# Minibinder design against a *Limnochorda pilosa* gamma-glutamylcyclotransferase family protein

The target is a gamma-glutamylcyclotransferase family protein from *Limnochorda pilosa*.

Target sequence: MGARGGARVLLFVYGTLRRGFKNHGRYLAGRTTFAGRAVLRGAVLVHLPEGYPAALGTGEAEDLVHGELYRLPDDAAHARSIVAGLDALEDYLGPGDPRNLYERAERAVEAGGGTRPVALVYLHARPQEALERGILVPGGDWTAFVRREASGAWS

Starting binder sequence: MKFSPEQQRAYRAYLAALAGRHPGSLPSFERQFERYARYLDPEEALRQFRRAIRLRLRLFEREQ

In silico complex, binder last:
């Protein structure tokens, strides 16, 4: 917030909101600007039995999640509308609500040019439960995991 | 599935920590490993399963 004028809200996505996956079109396409690939450190990914991923905060620098950055529109009302839709998609009802499936957080991510912008990210609200229900995604790259799974069906 | 002595010690520590939080119920390694083996070849499944055990212990310690 502070003194940085002109800053855009960035969103880091790692799963079904990524380009080419089922939620990108409805929630991001035509409403946001792709701002490059990025890496979130201090987190891992699980693949849940429901068929979608969840990022889990771990606090360990060696843990990482691959994803994409999207810039929200400058217009505050449009940006708020997009975030409200994402909150609904992620079952985020507000900070610390025990019904939350995910928590909306702000995290620095590693982006192009050696930059570390802060982005919104949805982290699973109960990481122990997510680990018990799902499997760890090798390399923290869910789209690579899904592509490999589809290819494995042919092997 | 066979674990090294180091893995067995980590697993026993994890189960002891879980029992302290959720007495009366222990996780089934067979069920959890079957989930990994569904998506990953055996070597990768074991590698990620071992990593998940260590991570669960780390997250548990962080909650203390």
């Amino acid at each position: 917030m502070g003194a940085r004028g002109g800053a855009r809200v960035l969103l880091f996505v790692y799963g079904t909101l990524r380009r080419g996956f089922k939620n990108h079109g409805r929630y991001l396409a035509g409403r946001t600007t792709f701002a490059g690939r990025a890496v979130l450190r201090g987190a891992v990914l699980v693949h849940l039995p429901e068929g979608y991923p969840a990022a889990l905060g771990t606090g360990e620098a060696e843990d990482l999640v691959h994803g994409e950055l999207y810039r929200l529109p400058d217009d505050a009302a449009h940006a708020r509308s997009i975030v409200a839709g994402l909150d609904a998609l992620e079952d985020y009802l507000g900070p610390g609500d025990p019904r939350n499936l995910y928590e909306r957080a702000e995290r620095a991510v590693e982006a192009g040019g050696g930059t570390r912008p802060v982005a919104l990210v949805y982290l699973h609200a109960r990481p122990q439960e997510a680990l018990e229900r799902g499997i760890l995604v090798p390399g923290g790259d869910w789209t690579a995991f899904v592509r490999r799974e589809a290819s494995g069906a042919w092997s | 599935m066979k674990f090294s002595p180091e893995q067995q010690r980590a697993y026993r520590a994890y189960l002891a920590a879980l029992a302290g939080r959720h007495p009366g119920s222990l996780p089934s390694f067979e069920r959890q490993f079957e989930r990994y083996a569904r998506y990953l070849d055996p070597e990768e499944a074991l590698r990620q399963f071992r990593r998940a055990i260590r991570l669960r212990l780390r997250l548990f310690e962080r909650e203390q």

All structures and outcomes here are computed predictions, untested by experiment.

## 1. L55→R, R56→N, L59→I

In the prediction, changing the binder's third helix with L55→R, R56→N and L59→I hurts binding badly. In the starting design, binder L55 rests against target T58 and L131, while binder R56 forms a salt bridge with target E132. The candidate cannot be placed reliably, possibly because a charge at position 55 suits that partly hydrophobic patch poorly. The starting design remains the template, the design on which changes are made.

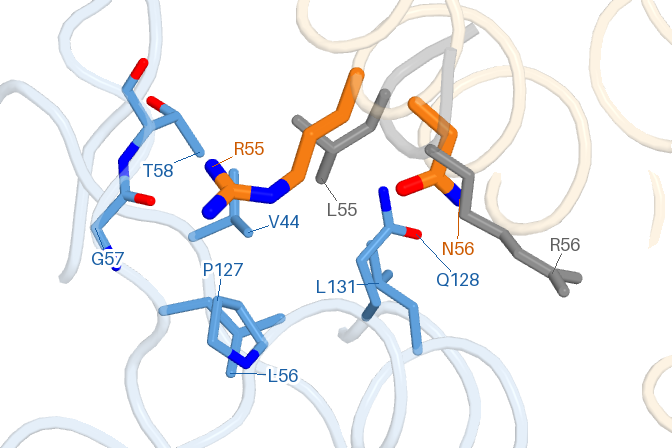
L55→R and R56→N laid onto the template's pose near target T58 and L131, with old side chains gray, new ones orange and target residues blue. In every panel, a dashed line is a polar contact in that particular model; the discussion ignores those that don't recur across predictions.

## 2. Y36→R, Q48→L, A52→M, R58→K

Modelled binding strength with Y36→R, Q48→L, A52→M and R58→K seems far lower than for the template. Binder Y36, in helix 2, lies against target I135 and L136 and hydrogen-bonds to the latter's backbone. Binder A52 also meets target L136. No dependable complex emerges, so the lost ring and crowding by methionine are only possible causes.

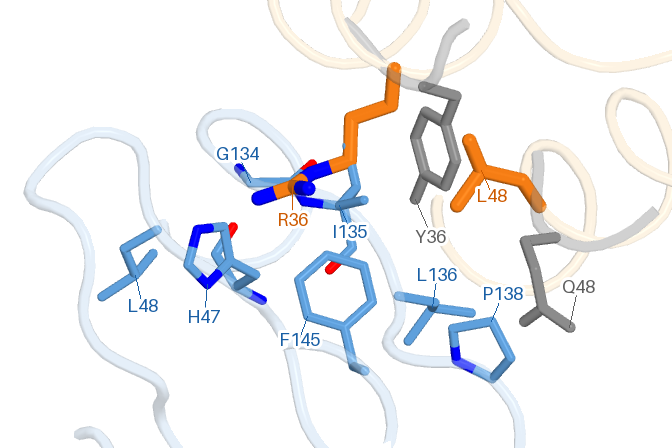
Y36→R and Q48→L laid onto the template's pose beside target I135, L136 and P138.

## 3. Y36→S, Y39→H, R56→K

Predicted affinity with Y36→S, Y39→H and R56→K drops sharply. The template's helix 2 tyrosines sit on a largely hydrophobic surface, with Y39 reaching target H47, I135, F145 and E149. Smaller, more polar side chains would plausibly cover it less well, though the candidate's placement is too uncertain to show this.

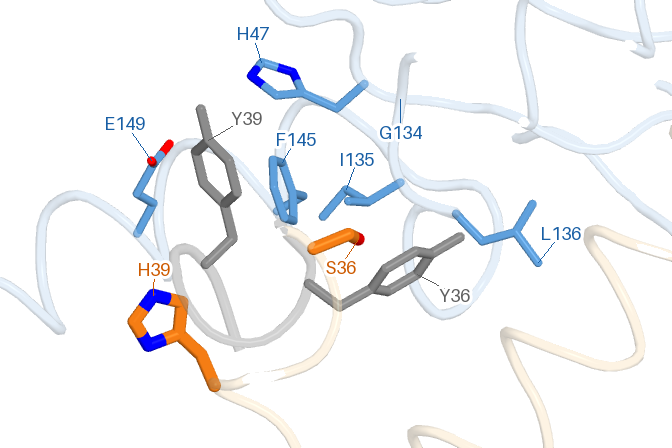
Y36→S and Y39→H laid onto the template's pose near target H47, I135, L136 and F145.

## 4. Y14→R, Y36→F, L59→F

Consider Y14→R, Y36→F and L59→F, which are predicted to hurt binding greatly. Binder Y14 and L59 only graze the target in the template. Phenylalanine at 36 keeps the ring but lacks the hydroxyl that presumably bonds to the backbone of target L136. That may matter, but there is no reliable pose, and the other changes could contribute.

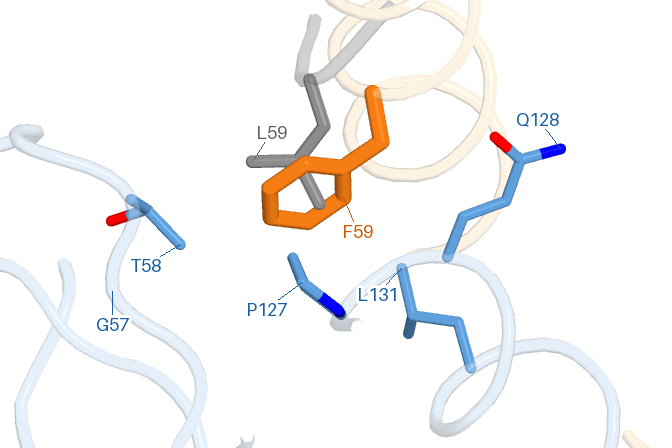
L59→F near target P127, Q128 and L131.

## 5. R51→K, L55→Q, L59→K

The prediction for R51→K, L55→Q and L59→K is a probable large impairment. In the template, binder R51 pairs with target D63 and leans on target L136. The candidate shortens that side chain and makes both leucines near target L131 polar. It finds no trustworthy placement, perhaps because helix 3 loses hydrophobic surface.

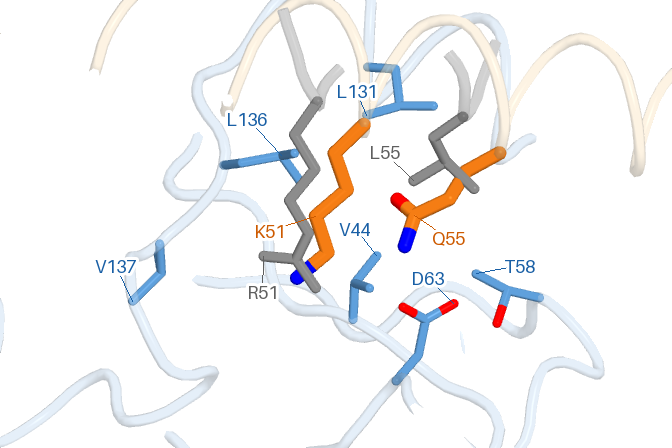
L55→Q and R51→K laid onto the template's pose near target T58, D63, L131 and L136.

## 6. Y39→A, Q48→D, R62→E, E63→A

Evaluated together, Y39→A, Q48→D, R62→E and E63→A severely hurt computed binding. Alanine removes the binder ring that meets target F145, and aspartate puts a charge where binder Q48 meets the nonpolar target P138. With the pose unresolved, these seem likelier causes than the changes at 62 and 63, which scarcely reach the target.

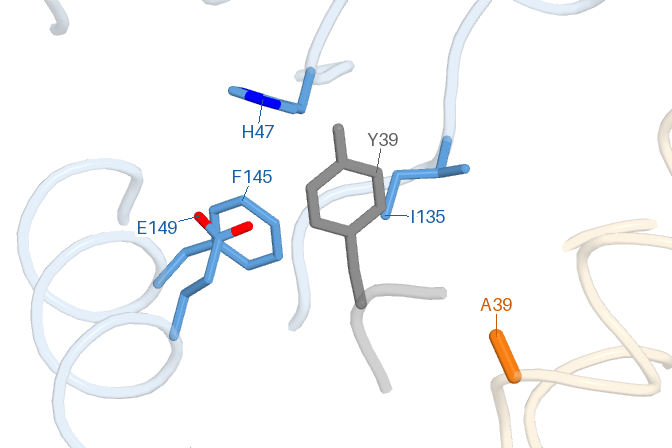
Y39→A laid onto the template's pose among target H47, I135, F145 and E149.

## 7. Q48→L, R56→K, E63→D

Predicted binding strength with Q48→L, R56→K and E63→D seems lower than for the template. Binder L48 still meets target P138. Binder K56 keeps the salt bridge to target E132 but gives up arginine's packing against target L131 and E132, and binder Y39 and A52 lose hydrophobic contacts too. New contacts from helix 2 apparently do not compensate.

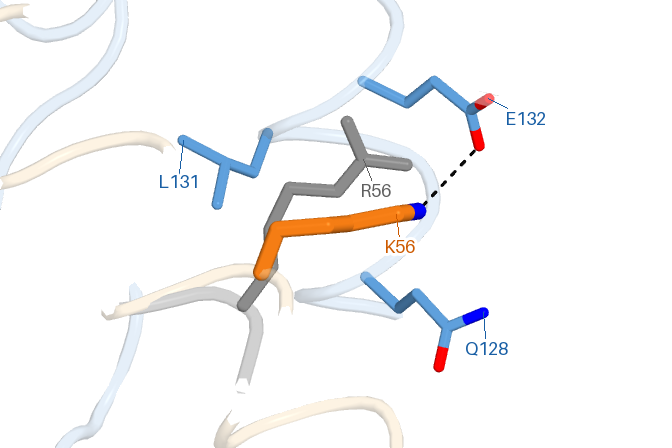
R56→K beside target Q128, L131 and E132.

## 8. F29→Y, Q32→N, R56→V

Predicted affinity with F29→Y, Q32→N and R56→V rises sharply. Neither F29 nor Q32, in binder helix 2, had a steady target contact. Now Y29 lies against target L131 and E132, and binder N32 hydrogen-bonds to the backbone of target L131 and G134. Binder V56 keeps contact with target L131 without the salt bridge, which therefore looks dispensable here. Closer engagement of helix 2 probably helps, though no change is isolated. This candidate becomes the template.

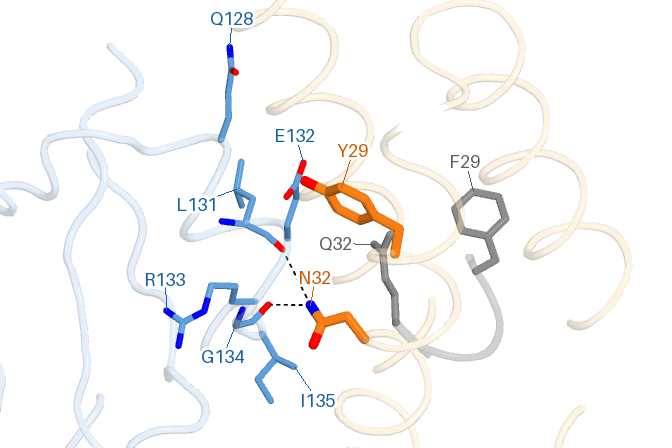
Q32→N and F29→Y against target L131, E132 and G134.

## 9. Y36→Q, V56→T, R58→Q

Take Y36→Q, V56→T and R58→Q, which are expected to weaken binding greatly. Binder Q36 preserves the hydrogen bond to the backbone of target L136 but loses packing against that residue, suggesting that the bond alone is insufficient. The pose also shifts, binder T56 trades target L131 for Q128, and the salt bridge from binder R58 to target E60 disappears.

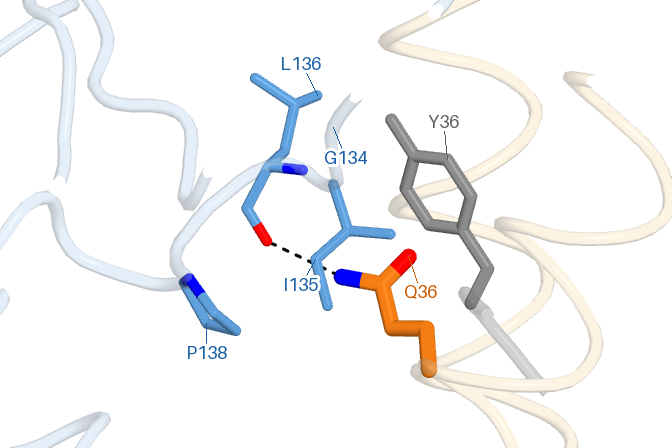
Y36→Q beside target I135 and L136.

## 10. R51→V, A52→F, R58→N

For R51→V, A52→F and R58→N, the computed result is a probable major impairment. Binder V51 and F52 find target L136 and L131 respectively, but the salt bridges to target D63 and E60 are gone. The binder moves, and its Y29 loses its packing. Hydrophobic contact seems a poor substitute for those charge pairs, although the bulk at 52 may also be responsible.

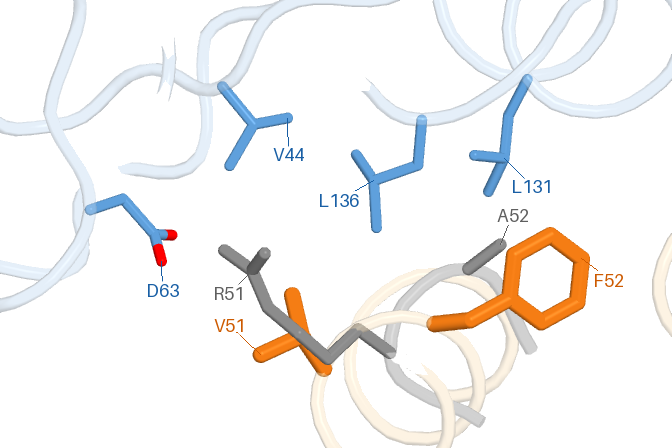
R51→V and A52→F near target D63, L131 and L136.

## 11. S25→R, R35→W, R51→Y, F60→T

When modelled, S25→R, R35→W, R51→Y and F60→T hurt binding. Binder W35 spreads across target I135, P138, F145, R148 and E149, and binder Y51 hydrogen-bonds to target D63 in place of the salt bridge. In the shifted pose, however, binder positions 25, 29 and 60 loosen their hold on the target helix bearing Q128, L131 and E132. Those losses may outweigh the tryptophan's broad contact.

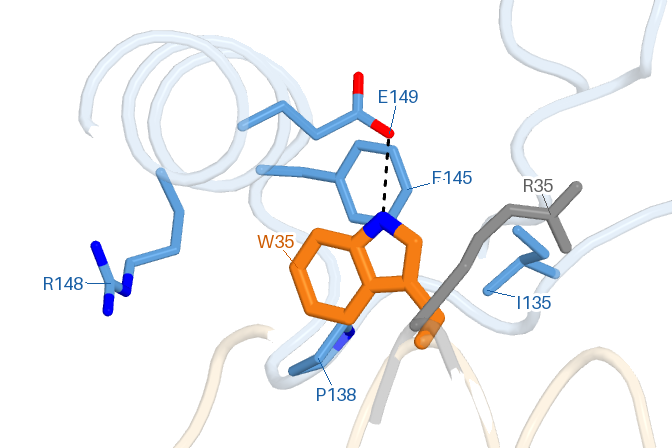
R35→W near target I135, F145 and E149, with the old binder laid onto the new pose.

## 12. Y36→T, A52→K, R62→L, E63→P

Computed binding strength with Y36→T, A52→K, R62→L and E63→P seems far below the template's. Binder K52 gains hydrogen bonds to the backbone of target L131 and G134. But binder T36 only brushes target I135, and proline removes the bond from binder E63 to target Q128. The lysine's new bonds apparently cannot offset these losses.

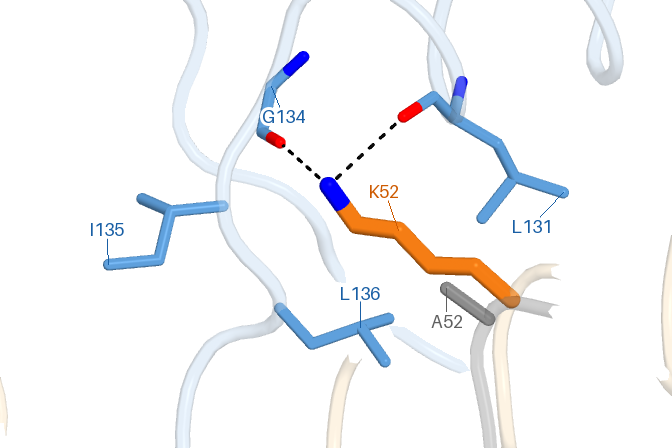
A52→K beside target L131, G134 and L136.

## 13. R35→S, L55→Y, R62→K

Predicted affinity with R35→S, L55→Y and R62→K falls steeply. Binder S35 lacks arginine's hydrogen bond to the backbone of target R133. Binder Y55 reaches target V44 and D63 but leaves target L131, and the pose shifts. Either the lost bond or the larger side chain at 55 could be the cause.

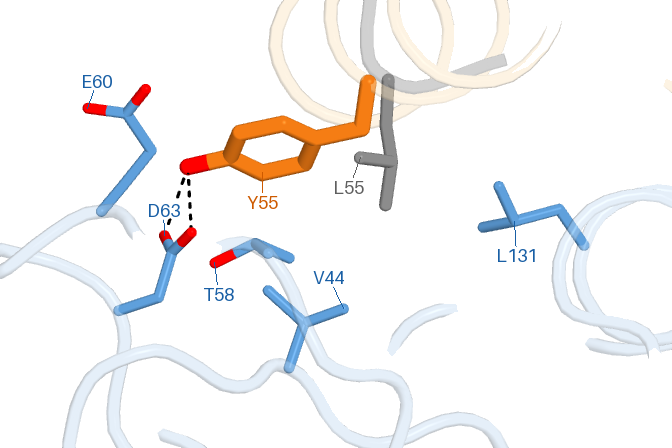
L55→Y among target V44, T58, D63 and L131.

## 14. A10→Q, S25→L, S28→T, Q48→I

Consider A10→Q, S25→L, S28→T and Q48→I, which are predicted to help binding. Binder I48 meets target L136 and P138 as glutamine did, and its hydrophobic side chain plausibly matches them better. Binder L25 replaces a hydrogen bond to target E132 with packing, while binder T28 makes only light contact and Q10 no steady one. The pose adjusts, bringing binder N32 and R35 against target I135. Credit belongs to the whole set, and this candidate becomes the template.

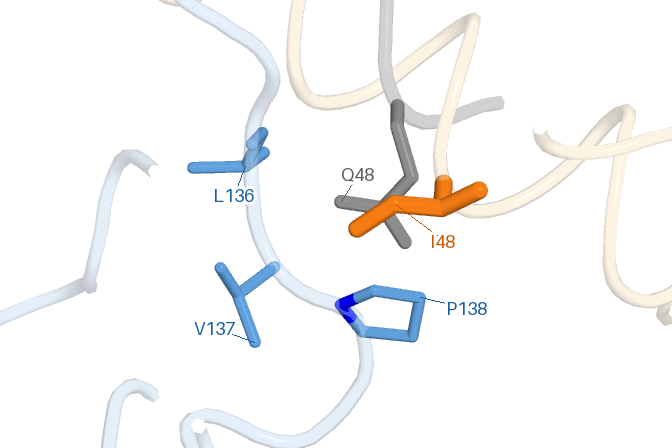
Q48→I beside target L136, V137 and P138.

## 15. R35→A, Y36→N, E44→G

The prediction for R35→A, Y36→N and E44→G is a probable severe impairment. In the new template, binder R35 pairs with target E149, and binder Y36 covers target I135, L136 and P138. Trimming both likely strips the middle of the interface, and glycine may destabilize helix 3. No credible pose is available to confirm either idea.

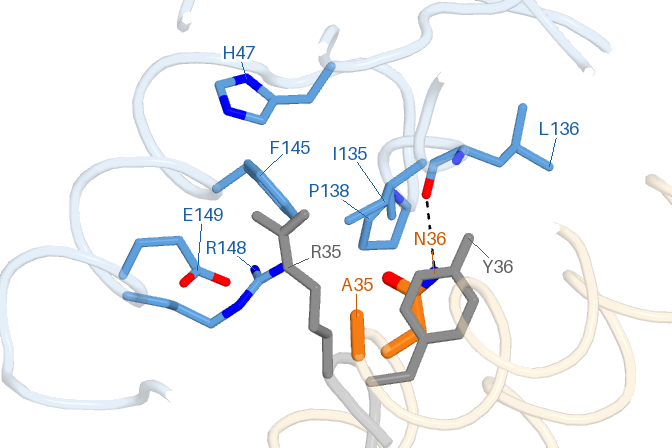
Y36→N and R35→A near target I135, L136, P138 and E149.

## 16. R35→K, Y36→I, R58→L

Evaluated together, R35→K, Y36→I and R58→L greatly hurt modelled binding. Binder K35 stays against target I135 but loses the salt bridge despite keeping the charge. Binder I36 makes little contact and no backbone bond, and binder L58 cannot pair with target E60. Hydrophobicity alone appears inadequate at 36, though the lost salt bridges may share the blame.

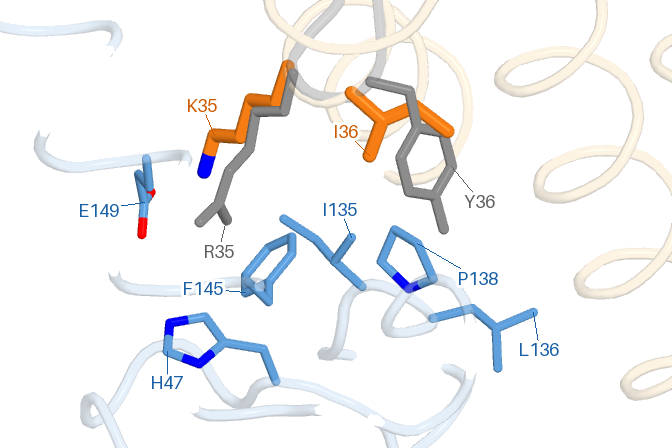
R35→K and Y36→I near target I135, L136 and E149.

## 17. L25→K, Y39→D, E44→K, F60→S

Expected binding strength with L25→K, Y39→D, E44→K and F60→S is much lower than for the template. Binder D39 meets target W154 instead of F145 and R148. Binder S60 hydrogen-bonds to target Q128, whereas phenylalanine covered target Q128, L131 and E132. Contacts at 25 and 44 change little, so the missing aromatic rings are the likelier explanation.

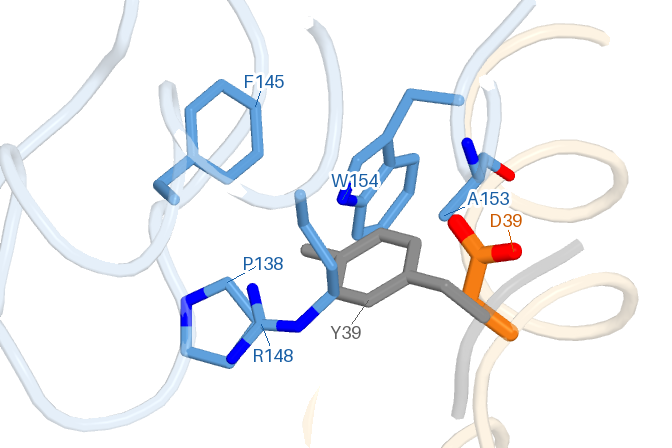
Y39→D near target F145, R148 and W154.

## 18. N32→A, I48→Q, R51→K

Predicted affinity with N32→A, I48→Q and R51→K goes down by a large margin. Binder A32 loses the hydrogen bond to the backbone of target G134. Binder K51 retains the salt bridge to target D63, but both it and binder Q48 lose contact with target L136. This suggests that backbone bonding or coverage of that leucine matters alongside charge.

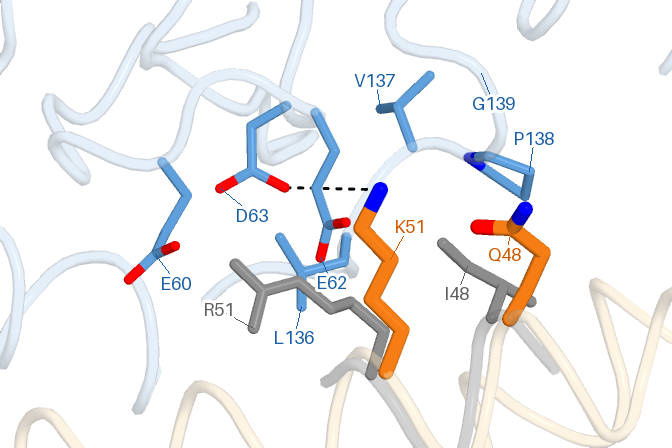
R51→K and I48→Q near target D63, L136 and P138.

## The final design and what the target favors

The best design is candidate 14, predicted to bind far better than the start. It carries F29→Y, Q32→N and R56→V from candidate 8, plus A10→Q, S25→L, S28→T and Q48→I.

Final binder sequence: MKFSPEQQRQYRAYLAALAGRHPGLLPTYERNFERYARYLDPEEALRIFRRAIRLVLRLFEREQ

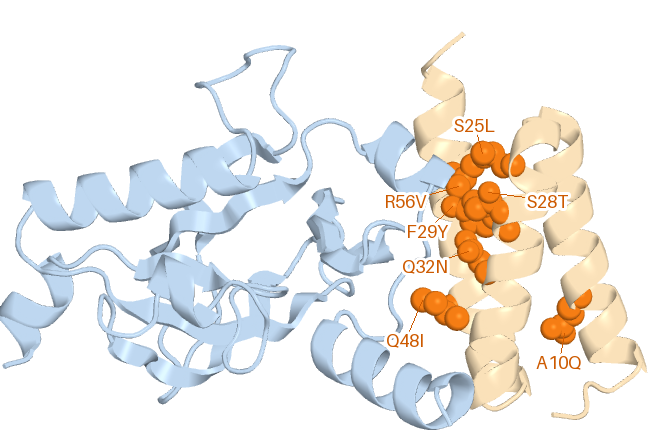
The final complex, with the target pale blue, the binder pale orange and side chains that differ from the start as orange spheres.

The predictions favor a binder that both covers the target's G134–P138 loop and hydrogen-bonds to its backbone. Binder Y36 does both, while binder N32 and Y29 bond to the backbone of target G134 and nearby L131 respectively. Nonpolar binder I48, A52 and L55 surround target L136. On the flanks, aromatic binder Y39 meets target F145 and R148, and binder F60 lies along the target's Q128–E132 helix. Arginines at binder positions 35, 51 and 58 pair with target E149, D63 and E60, whereas position 56 needs no charge.

The predictions disfavor replacing binder Y36, even with phenylalanine, shrinking the aromatics at 39 or 60, enlarging A52, putting polar or bulky residues at 55, and giving up those arginines. Every candidate combines several changes, so each of these preferences is an inference.